# Side-chain replacements in a minibinder against a Fodinibius DUF4249 protein

The surface this binder covered on its target, a DUF4249 domain-containing protein from Fodinibius, had three parts: a helical patch of aromatic and aliphatic side chains, a largely hydrophobic region of strands and loops with exposed backbone groups, and a more polar helix bearing an arginine. The 82-residue minibinder met them mainly through two helices and a loop.

Target sequence: MYRILFLAMVSVTLLYGCELYQQDRYKEYYVVESYLVAHNSLPEVLLSKTVPLEEEYSYKDAAIDNAEVEVRWLNADSTIRRRYPYTFSKDGIYAPVQSATVREKQLYQLLVTLPSGDSIEAKTFVPGDFKTVNRDELSDRYVYQGDEQIEITTTPSGYITDRQTYYVFTIVAEETDSTNLTPFYADLVEEQDNSIENFYINSSGIINEGNYERNSDNNISLKVPWISFSFYGHNAVVANAIDDNMYDFLRSQSVQTGGTSLSPGEIQNIRYNINGGIGIFGSLASDTNRFQILRPSP

Starting binder sequence: MLRIRIDAKNGKIRLRIERDGEEKIYDYDEEDIDDYEFLKILQGSFNGDEVVLEVNIDEDENSKKVRKVLEIAMDIFEFFVR

This is the structural model for those sequences.
Amino acid sequence: MYRILFLAMVSVTLLYGCELYQQDRYKEYYVVESYLVAHNSLPEVLLSKTVPLEEEYSYKDAAIDNAEVEVRWLNADSTIRRRYPYTFSKDGIYAPVQSATVREKQLYQLLVTLPSGDSIEAKTFVPGDFKTVNRDELSDRYVYQGDEQIEITTTPSGYITDRQTYYVFTIVAEETDSTNLTPFYADLVEEQDNSIENFYINSSGIINEGNYERNSDNNISLKVPWISFSFYGHNAVVANAIDDNMYDFLRSQSVQTGGTSLSPGEIQNIRYNINGGIGIFGSLASDTNRFQILRPSP
Amino acid sequence: MLRIRIDAKNGKIRLRIERDGEEKIYDYDEEDIDDYEFLKILQGSFNGDEVVLEVNIDEDENSKKVRKVLEIAMDIFEFFVR
Repeated sequence: MYRILFLAMVSVTLLYGCELYQQDRYKEYYVVESYLVAHNSLPEVLLSKTVPLEEEYSYKDAAIDNAEVEVRWLNADSTIRRRYPYTFSKDGIYAPVQSATVREKQLYQLLVTLPSGDSIEAKTFVPGDFKTVNRDELSDRYVYQGDEQIEITTTPSGYITDRQTYYVFTIVAEETDSTNLTPFYADLVEEQDNSIENFYINSSGIINEGNYERNSDNNISLKVPWISFSFYGHNAVVANAIDDNMYDFLRSQSVQTGGTSLSPGEIQNIRYNINGGIGIFGSLASDTNRFQILRPSP
Repeated sequence: MLRIRIDAKNGKIRLRIERDGEEKIYDYDEEDIDDYEFLKILQGSFNGDEVVLEVNIDEDENSKKVRKVLEIAMDIFEFFVR
């Protein structure tokens, strides 16, 4: 479930990138998308290309169906430990021939070979696992904007040595009836005509653990903002420790996200960490805490 | 360093985001501000750098919309700033 929700967050930014090329001389880019999640099965790999603006955009028309796709588990010295061949499914989607579990703190490589002889290559180092250490102190229920704010205390991820870990929090509403909208989001749907589906999943910006004071156990505590909860009722708060590729991609994007288009200069300035293409080949580790968000008393 | 400045003056709200050596300026009329766009721009500006928040609200700017903008900003900053 949460793999799909995280993909929706990142997919929105990538899909907009596919439409930008058309303001200048057309230039075709190969687009790849795949996210390894620690302890989950190997993901699908999505492979497409950019298309000219004057054409009606359709993912099916942009999809690349005839590539060779492989993911490799590498040793620390970059020698190959295991090869995972992929097979075409449909519409630019490639799935592993056999299921395999993604290992934390391991190096994985994507290789794509196109019929033209062009290739795409990228590597990701999967973040280490981390835990919510105050789970027993957390309530199952919190009153929206009440006196007690949700505060989650986490261990370090152990990503790369003793380096700072970057997080993105994703808040997933589990009771999405319009009557469950919290006040800010109810106004957006009812008064400002926004689509309610936009609010099923809220994602934070990049959180740097290094900006927080560490306690004696080397843990940090994060207060979850009330604005992150679009709906009353059951919500999943998903902490995602992200790898360097996810970080570089998110950090390098323009802060202006009101339009659906990126200029050619913006496309070139994004850090993809992909040889021979654009998009994302990244990884994350996640920990989930669920809460019931209660309406305040009248 | 990520520097975020919110100014409310003369019926206008200005959001200035300085990061990575560049500055982007978003100007809003208080009556026409798109609350969702403001939220998304603000949330998307956080890039892992240390954050400096500066809020300057003129004394005569006490409209419902200015208070709403301030509530959004302060709520979000508790998450990213310690």

At the start, the binder's first helix lay against target Phe184, Tyr185, Leu188 and Phe199. Its second helix ran from target Phe184 past Ile227 to a pocket around Phe169, which held binder Phe79. Binder loop residues Phe46 to Asp49 made backbone hydrogen bonds to target Ile206, Asn208, Asn211, Tyr247 and Arg251.

All structures and binding changes described here were computed rather than measured. Each round made replacements in the parent, meaning the best design up to that point.

Round 1. Our model suggested that D75K hindered recognition of the target. Asp75, on the binder's second helix, had hydrogen-bonded to the backbone of target Trp226 and Ile227 and rested against both and Pro225. Lysine kept only the contact with Ile227. A carboxylate can accept hydrogen bonds from backbone amides and lysine's side chain cannot, which probably explained the decline. The parent was kept.

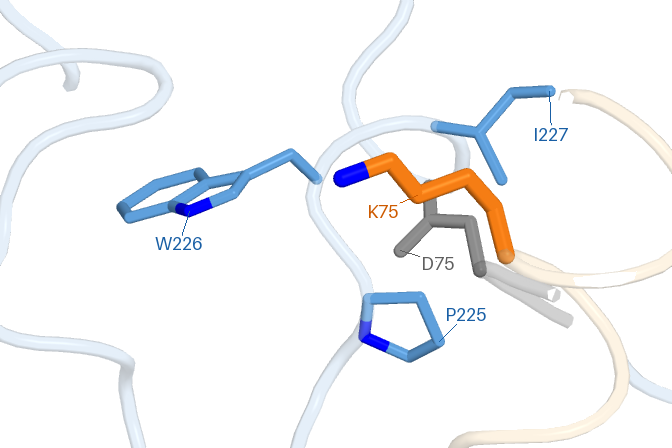
D75K beside target Pro225, Trp226 and Ile227, with the old side chain in gray, the new one in orange and target residues in blue. Throughout, dashed lines are the polar contacts of just the one model drawn; the text counts only contacts that most of the models share.

Round 2. Weaker binding was computed for I17E+D35S+K68I, and the set was dropped. On the first helix, Ser35 still touched target Phe184 but lacked the aspartate's hydrogen bond to Gln192. On the second, Ile68 lost the lysine's contact with target Phe184 and its salt bridge to Asp187. Binder position 17, in the second strand, made no steady target contact in either form. The lost polar interactions may have mattered, but the three effects could not be separated.

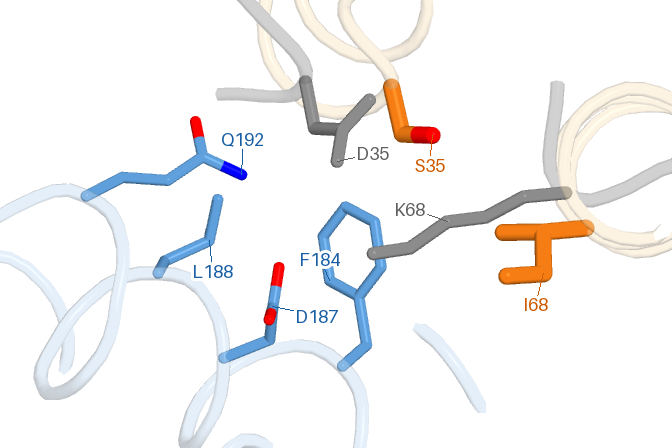
D35S and K68I with target Phe184, Asp187, Leu188 and Gln192.

Round 3. D75I was predicted to leave the binder holding the target less tightly, so Asp75 stayed. Like lysine, isoleucine touched target Ile227 but made no hydrogen bonds to the backbone there or at Trp226. That a positive and a nonpolar side chain both fell short suggested that this site needed a hydrogen-bond acceptor.

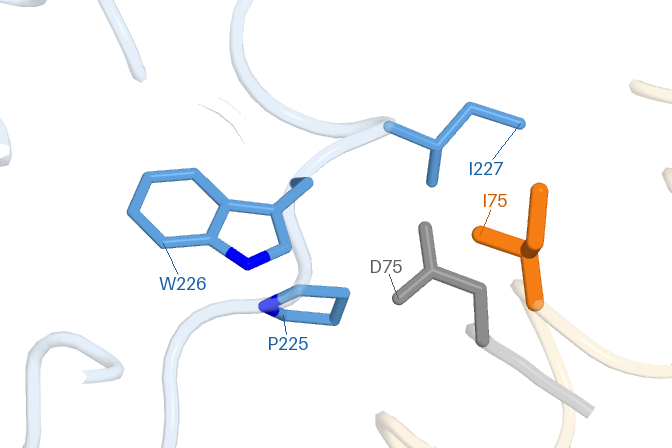
D75I with target Pro225, Trp226 and Ile227.

Round 4. Predicted affinity for E71M+D75E+F79W showed a large improvement over the parent. All three sat on the second helix. Met71 reached target Phe184, whereas Glu71 had made no steady contact, and Glu75 preserved the hydrogen bonds to the backbone of target Trp226 and Ile227. Trp79 occupied the phenylalanine's pocket among target Phe169, Ser204, Ile207, Val224 and Pro225, trading contacts with Leu222 and Lys223 for one with Ile171 and a hydrogen bond to Ser228. More hydrophobic burial with the acceptor intact was a plausible reason, though no single replacement could be credited. This design became the parent.

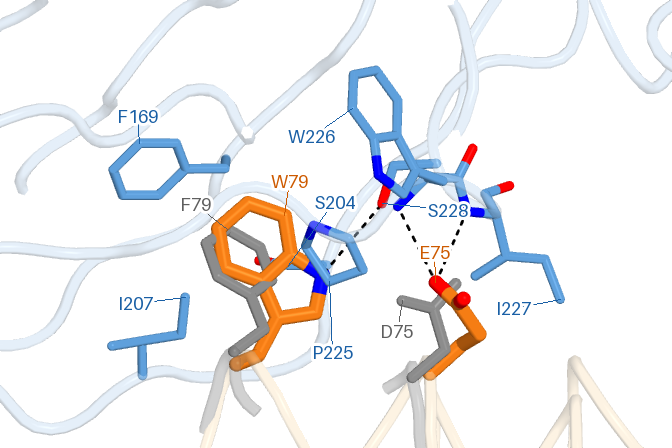
F79W and D75E among target Phe169, Ser204, Ile207, Pro225, Trp226, Ile227 and Ser228.

Round 5. The model indicated that L39H greatly hindered recognition, and it was discarded. Leu39, on the first helix, had leaned on target Phe184. Histidine kept that contact and reached target Ile227, while binder Ile76 lost touch with Ile227 and binder Tyr36 with target Asn198. The likely cost was placing a polar ring between hydrophobic side chains with no hydrogen-bond partner on the target.

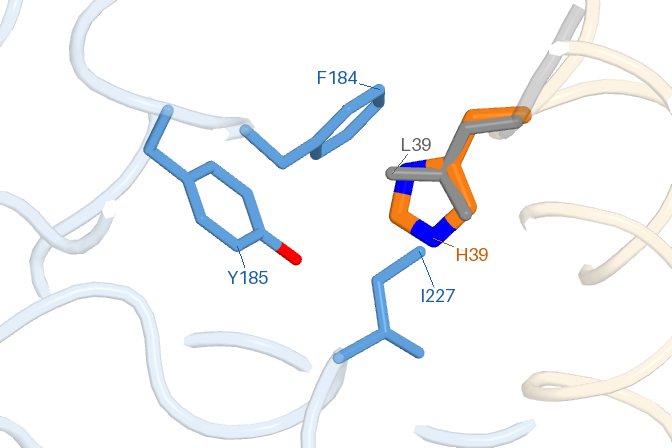
L39H with target Phe184, Tyr185 and Ile227.

Round 6. Computed binding for D35S+Y36E+K68I was much weaker. Binder Ser35 lost the contacts with target Gln192, and binder Ile68 lost the salt bridge to Asp187, although both touched Phe184. On the first helix, Glu36 stayed against target Leu188 and Phe199, hydrogen-bonding to Asn194 where tyrosine had bonded to the backbone of Asn198. A charge on this hydrophobic patch may have compounded the other losses, but it was never tested alone. The parent stood.

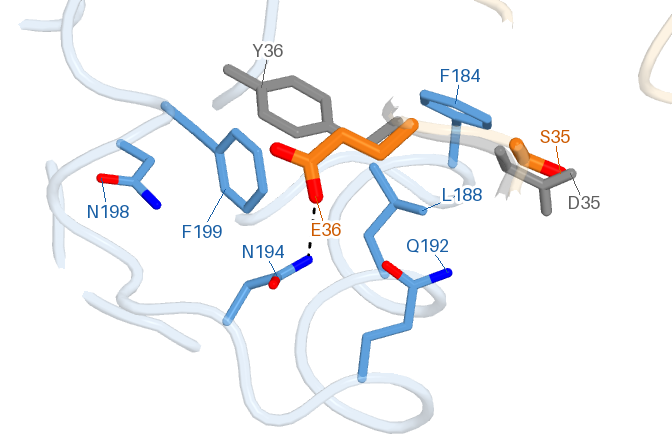
Y36E and D35S with target Phe184, Leu188, Gln192, Asn194, Asn198 and Phe199.

Round 7. K24N was expected to leave the binder attached about as tightly as before. Lys24, in the binder's third strand, had only grazed target Ser254, and asparagine likewise only brushed Gln256. Neither seemed to contribute much at this edge of the interface, and the lysine was retained.

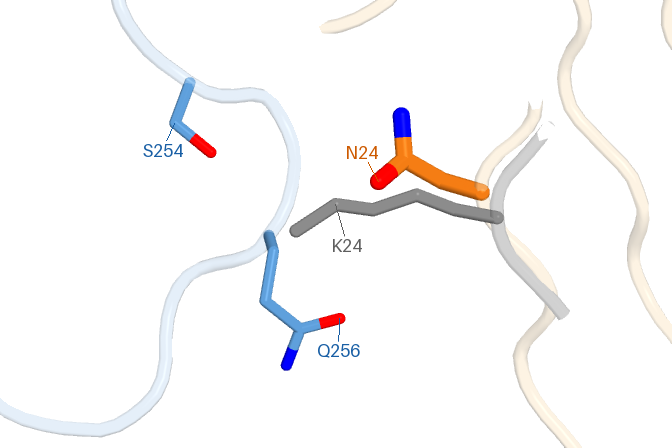
K24N with target Ser254 and Gln256.

Round 8. Modelled affinity for E78P declined from that of the parent, which was kept. Glu78, on the second helix, had hydrogen-bonded to target Gln149 and lain against Pro225. Proline did neither and only skimmed target Tyr212. Lacking an amide hydrogen, it may also have disturbed the helix next to binder Trp79.

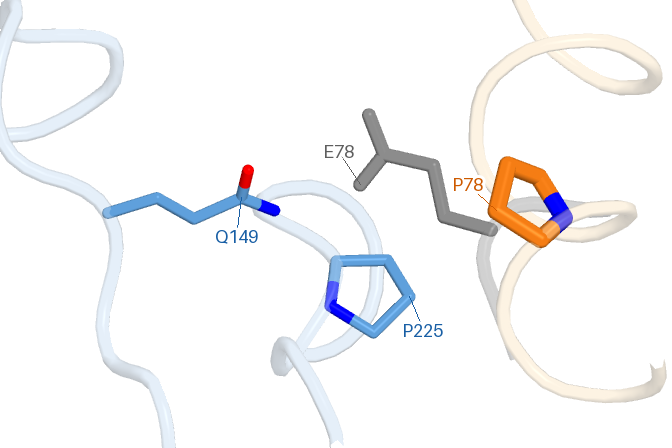
E78P with target Gln149 and Pro225.

Round 9. Our model suggested that N47I severely hindered recognition. In the binder's loop, Asn47 had used its backbone to hydrogen-bond to target Tyr247 and Arg251. Isoleucine nestled against target Ile206, Arg251 and Ser254, but both bonds disappeared. A side chain that branches right beside the backbone restricts its conformation, and this may have pulled the loop out of position. The replacement was dropped.

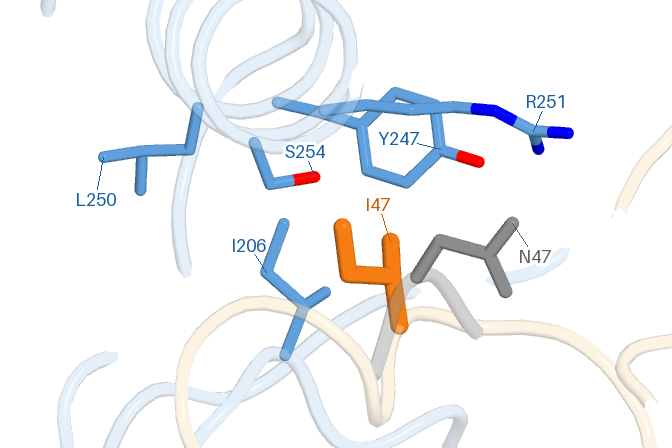
N47I with target Ile206, Tyr247, Leu250, Arg251 and Ser254.

Round 10. Binding was computed to be essentially unaltered by Y26M, which was not adopted. Tyr26, in the third strand, had touched target Gln256 in the starting design but had no steady contact in this parent, and methionine found none. Binder Tyr36 lost its hydrogen bond to target Asn198, and binder Ile76 its contact with Ile227, so those same losses probably did not explain rounds 5 and 9.

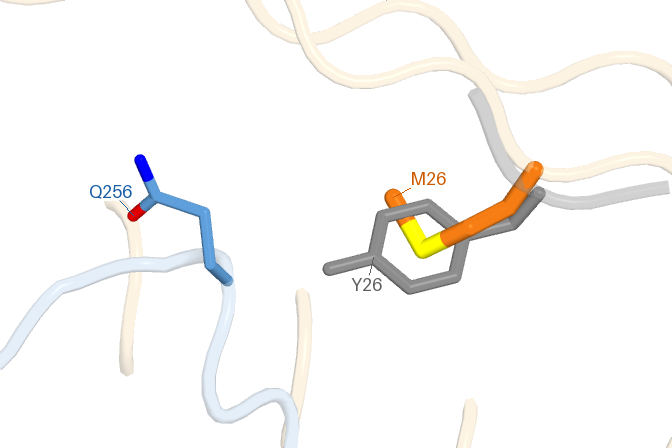
Y26M with target Gln256.

Round 11. K68L+F80G+R82Y was predicted to leave the binder far less tightly bound. Binder Leu68 touched target Phe184 but could not form the salt bridge to Asp187. On the second helix, Gly80 gave up the phenylalanine's packing against target Gly205 and Ile207, and glycine also tends to destabilize helices. At the binder's end, Tyr82 removed a positive charge near target Lys223 and made a backbone hydrogen bond with Tyr212. Any benefit from that was apparently outweighed, and the parent remained.

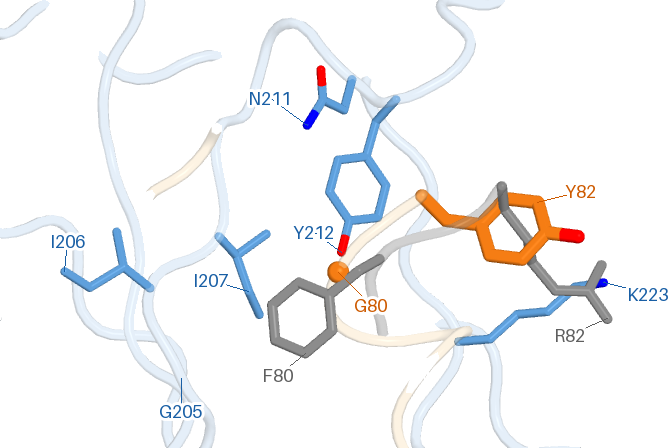
R82Y and F80G with target Gly205, Ile206, Ile207, Asn211, Tyr212 and Lys223.

Round 12. Predicted affinity for K40Q+N47L+F80V hardly departed from that of the parent, which stayed. Binder Leu47 lay against target Arg251 and Ser254 and, unlike isoleucine, preserved the backbone bonds to Tyr247 and Arg251. Leucine branches farther from the backbone, which fitted the idea that loop geometry mattered more than polarity here. Gln40, on the first helix, lost only a glancing contact with target Val255. Binder Val80 no longer covered target Gly205 and Ile207, so that packing was either dispensable or offset by the other replacements.

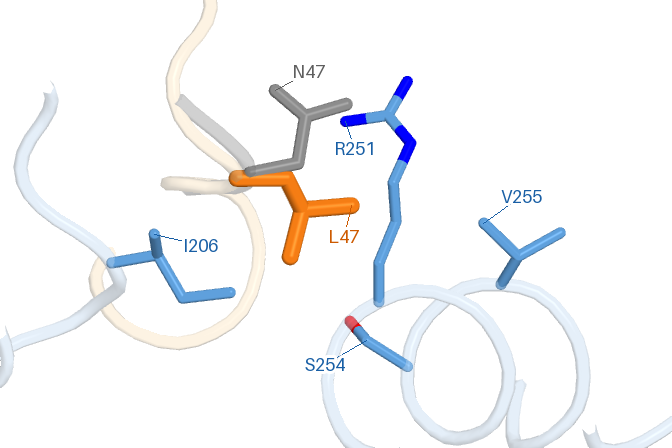
N47L with target Ile206, Arg251, Ser254 and Val255.

Round 13. According to the model, E78Y strongly hindered recognition. The binder's tyrosine rested against target Gln149 and Lys223 but lost the glutamate's hydrogen bond to Gln149 and its contact with Pro225, as proline had. Binder Asn47 also lost its backbone bond to target Arg251. These losses may have contributed, though they did not clearly account for the size of the drop. Glu78 was retained.

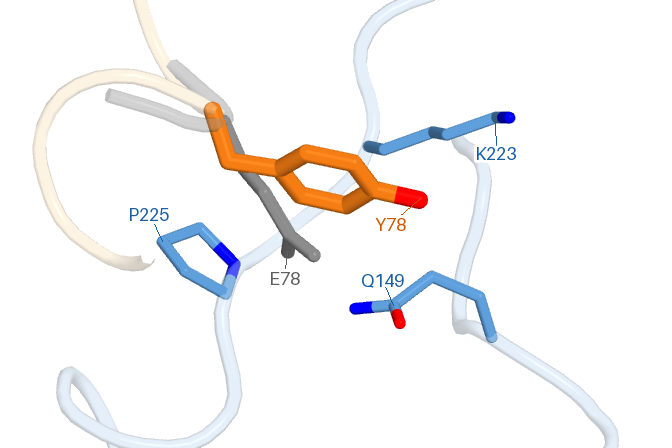
E78Y with target Gln149, Lys223 and Pro225.

Round 14. Tighter binding was computed for D35F, which became the parent. Binder Phe35 gave up the aspartate's side-chain hydrogen bond to target Gln192 but kept the backbone one, and still lay against Phe184 and Gln192. New backbone bonds joined binder Ile33 to target Gln192 and binder Gly44 to target Ser254, while binder Leu39 lost contact with Phe184. An aromatic ring probably suited target Phe184 better than aspartate or the small serine tried earlier, and it removed a negative charge from the vicinity of Asp187.

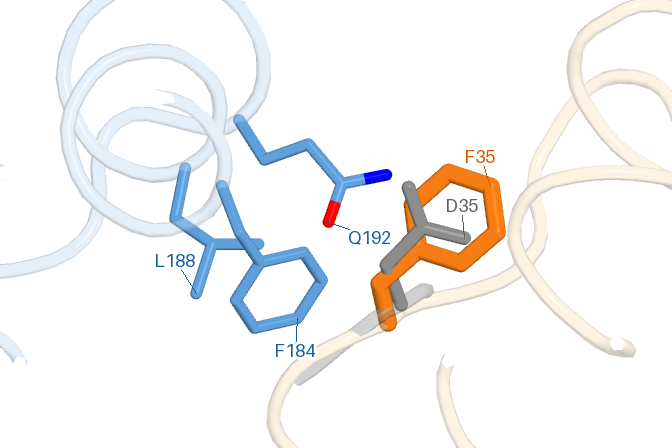
D35F with target Phe184, Leu188 and Gln192.

Round 15. Q43K+D49E+E78Q was expected to leave binding about as tight as before, and it was not carried forward. Lys43, on the first helix, kept the glutamine's bond to the backbone of target Ser203, adding a hydrogen bond to Asn202 and contact with Ser204. Binder loop position 49 stayed marginal, while binder Arg19 and Asp20 lost their bonds to target Arg251. Binder Gln78 retained both of the glutamate's interactions, with target Gln149 and Pro225, suggesting that these mattered more than its charge.

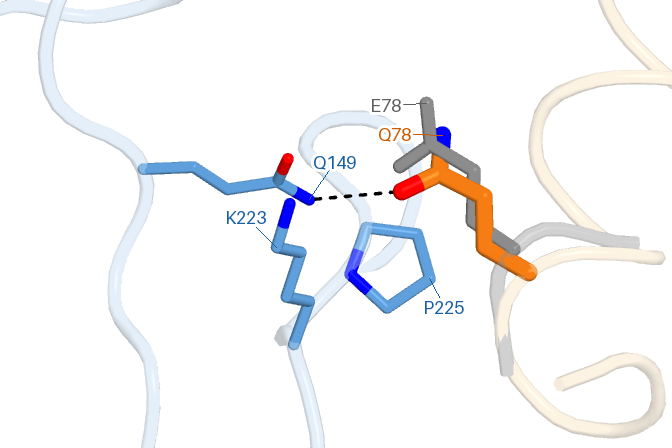
E78Q with target Gln149, Lys223 and Pro225.

The best design overall came from round 14. It carried D35F+E71M+D75E+F79W, had a confidently modelled interface, and was predicted to bind far better than the starting design.

Final binder sequence: MLRIRIDAKNGKIRLRIERDGEEKIYDYDEEDIDFYEFLKILQGSFNGDEVVLEVNIDEDENSKKVRKVLMIAMEIFEWFVR

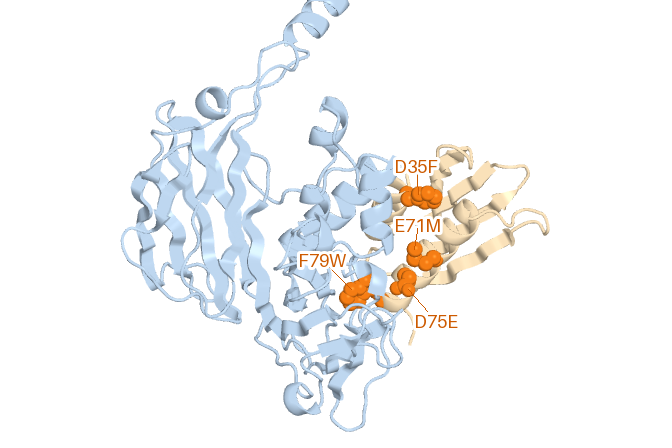
The whole final complex, with the target in pale blue, the binder in pale orange and side chains that differ from the start as orange spheres.

The predictions favored hydrophobic side chains at two sites on this target. Binder Phe35, Tyr36, Met71 and Ile72 covered the patch around target Phe184 and Leu188, and binder Trp79 filled the pocket by target Phe169 and Ile171. Among the adopted replacements, only D35F was tested alone.

They also favored specific polar partners on the binder: a carboxylate at position 75 for the backbone of target Trp226 and Ile227, glutamate or glutamine at 78 for target Gln149, and asparagine or leucine at 47 to keep the loop bonded to target Tyr247 and Arg251. Binder Lys68, paired with target Asp187, seemed worth keeping, although it was only ever replaced in combinations. Binder positions 24 and 26 tolerated the replacements tried.

The binder residues to avoid, by these predictions, were histidine at 39, isoleucine at 47, lysine or isoleucine at 75, and proline or tyrosine at 78. Less certainly, because they came with other replacements, the same went for serine at 35, glutamate at 36 and glycine at 80.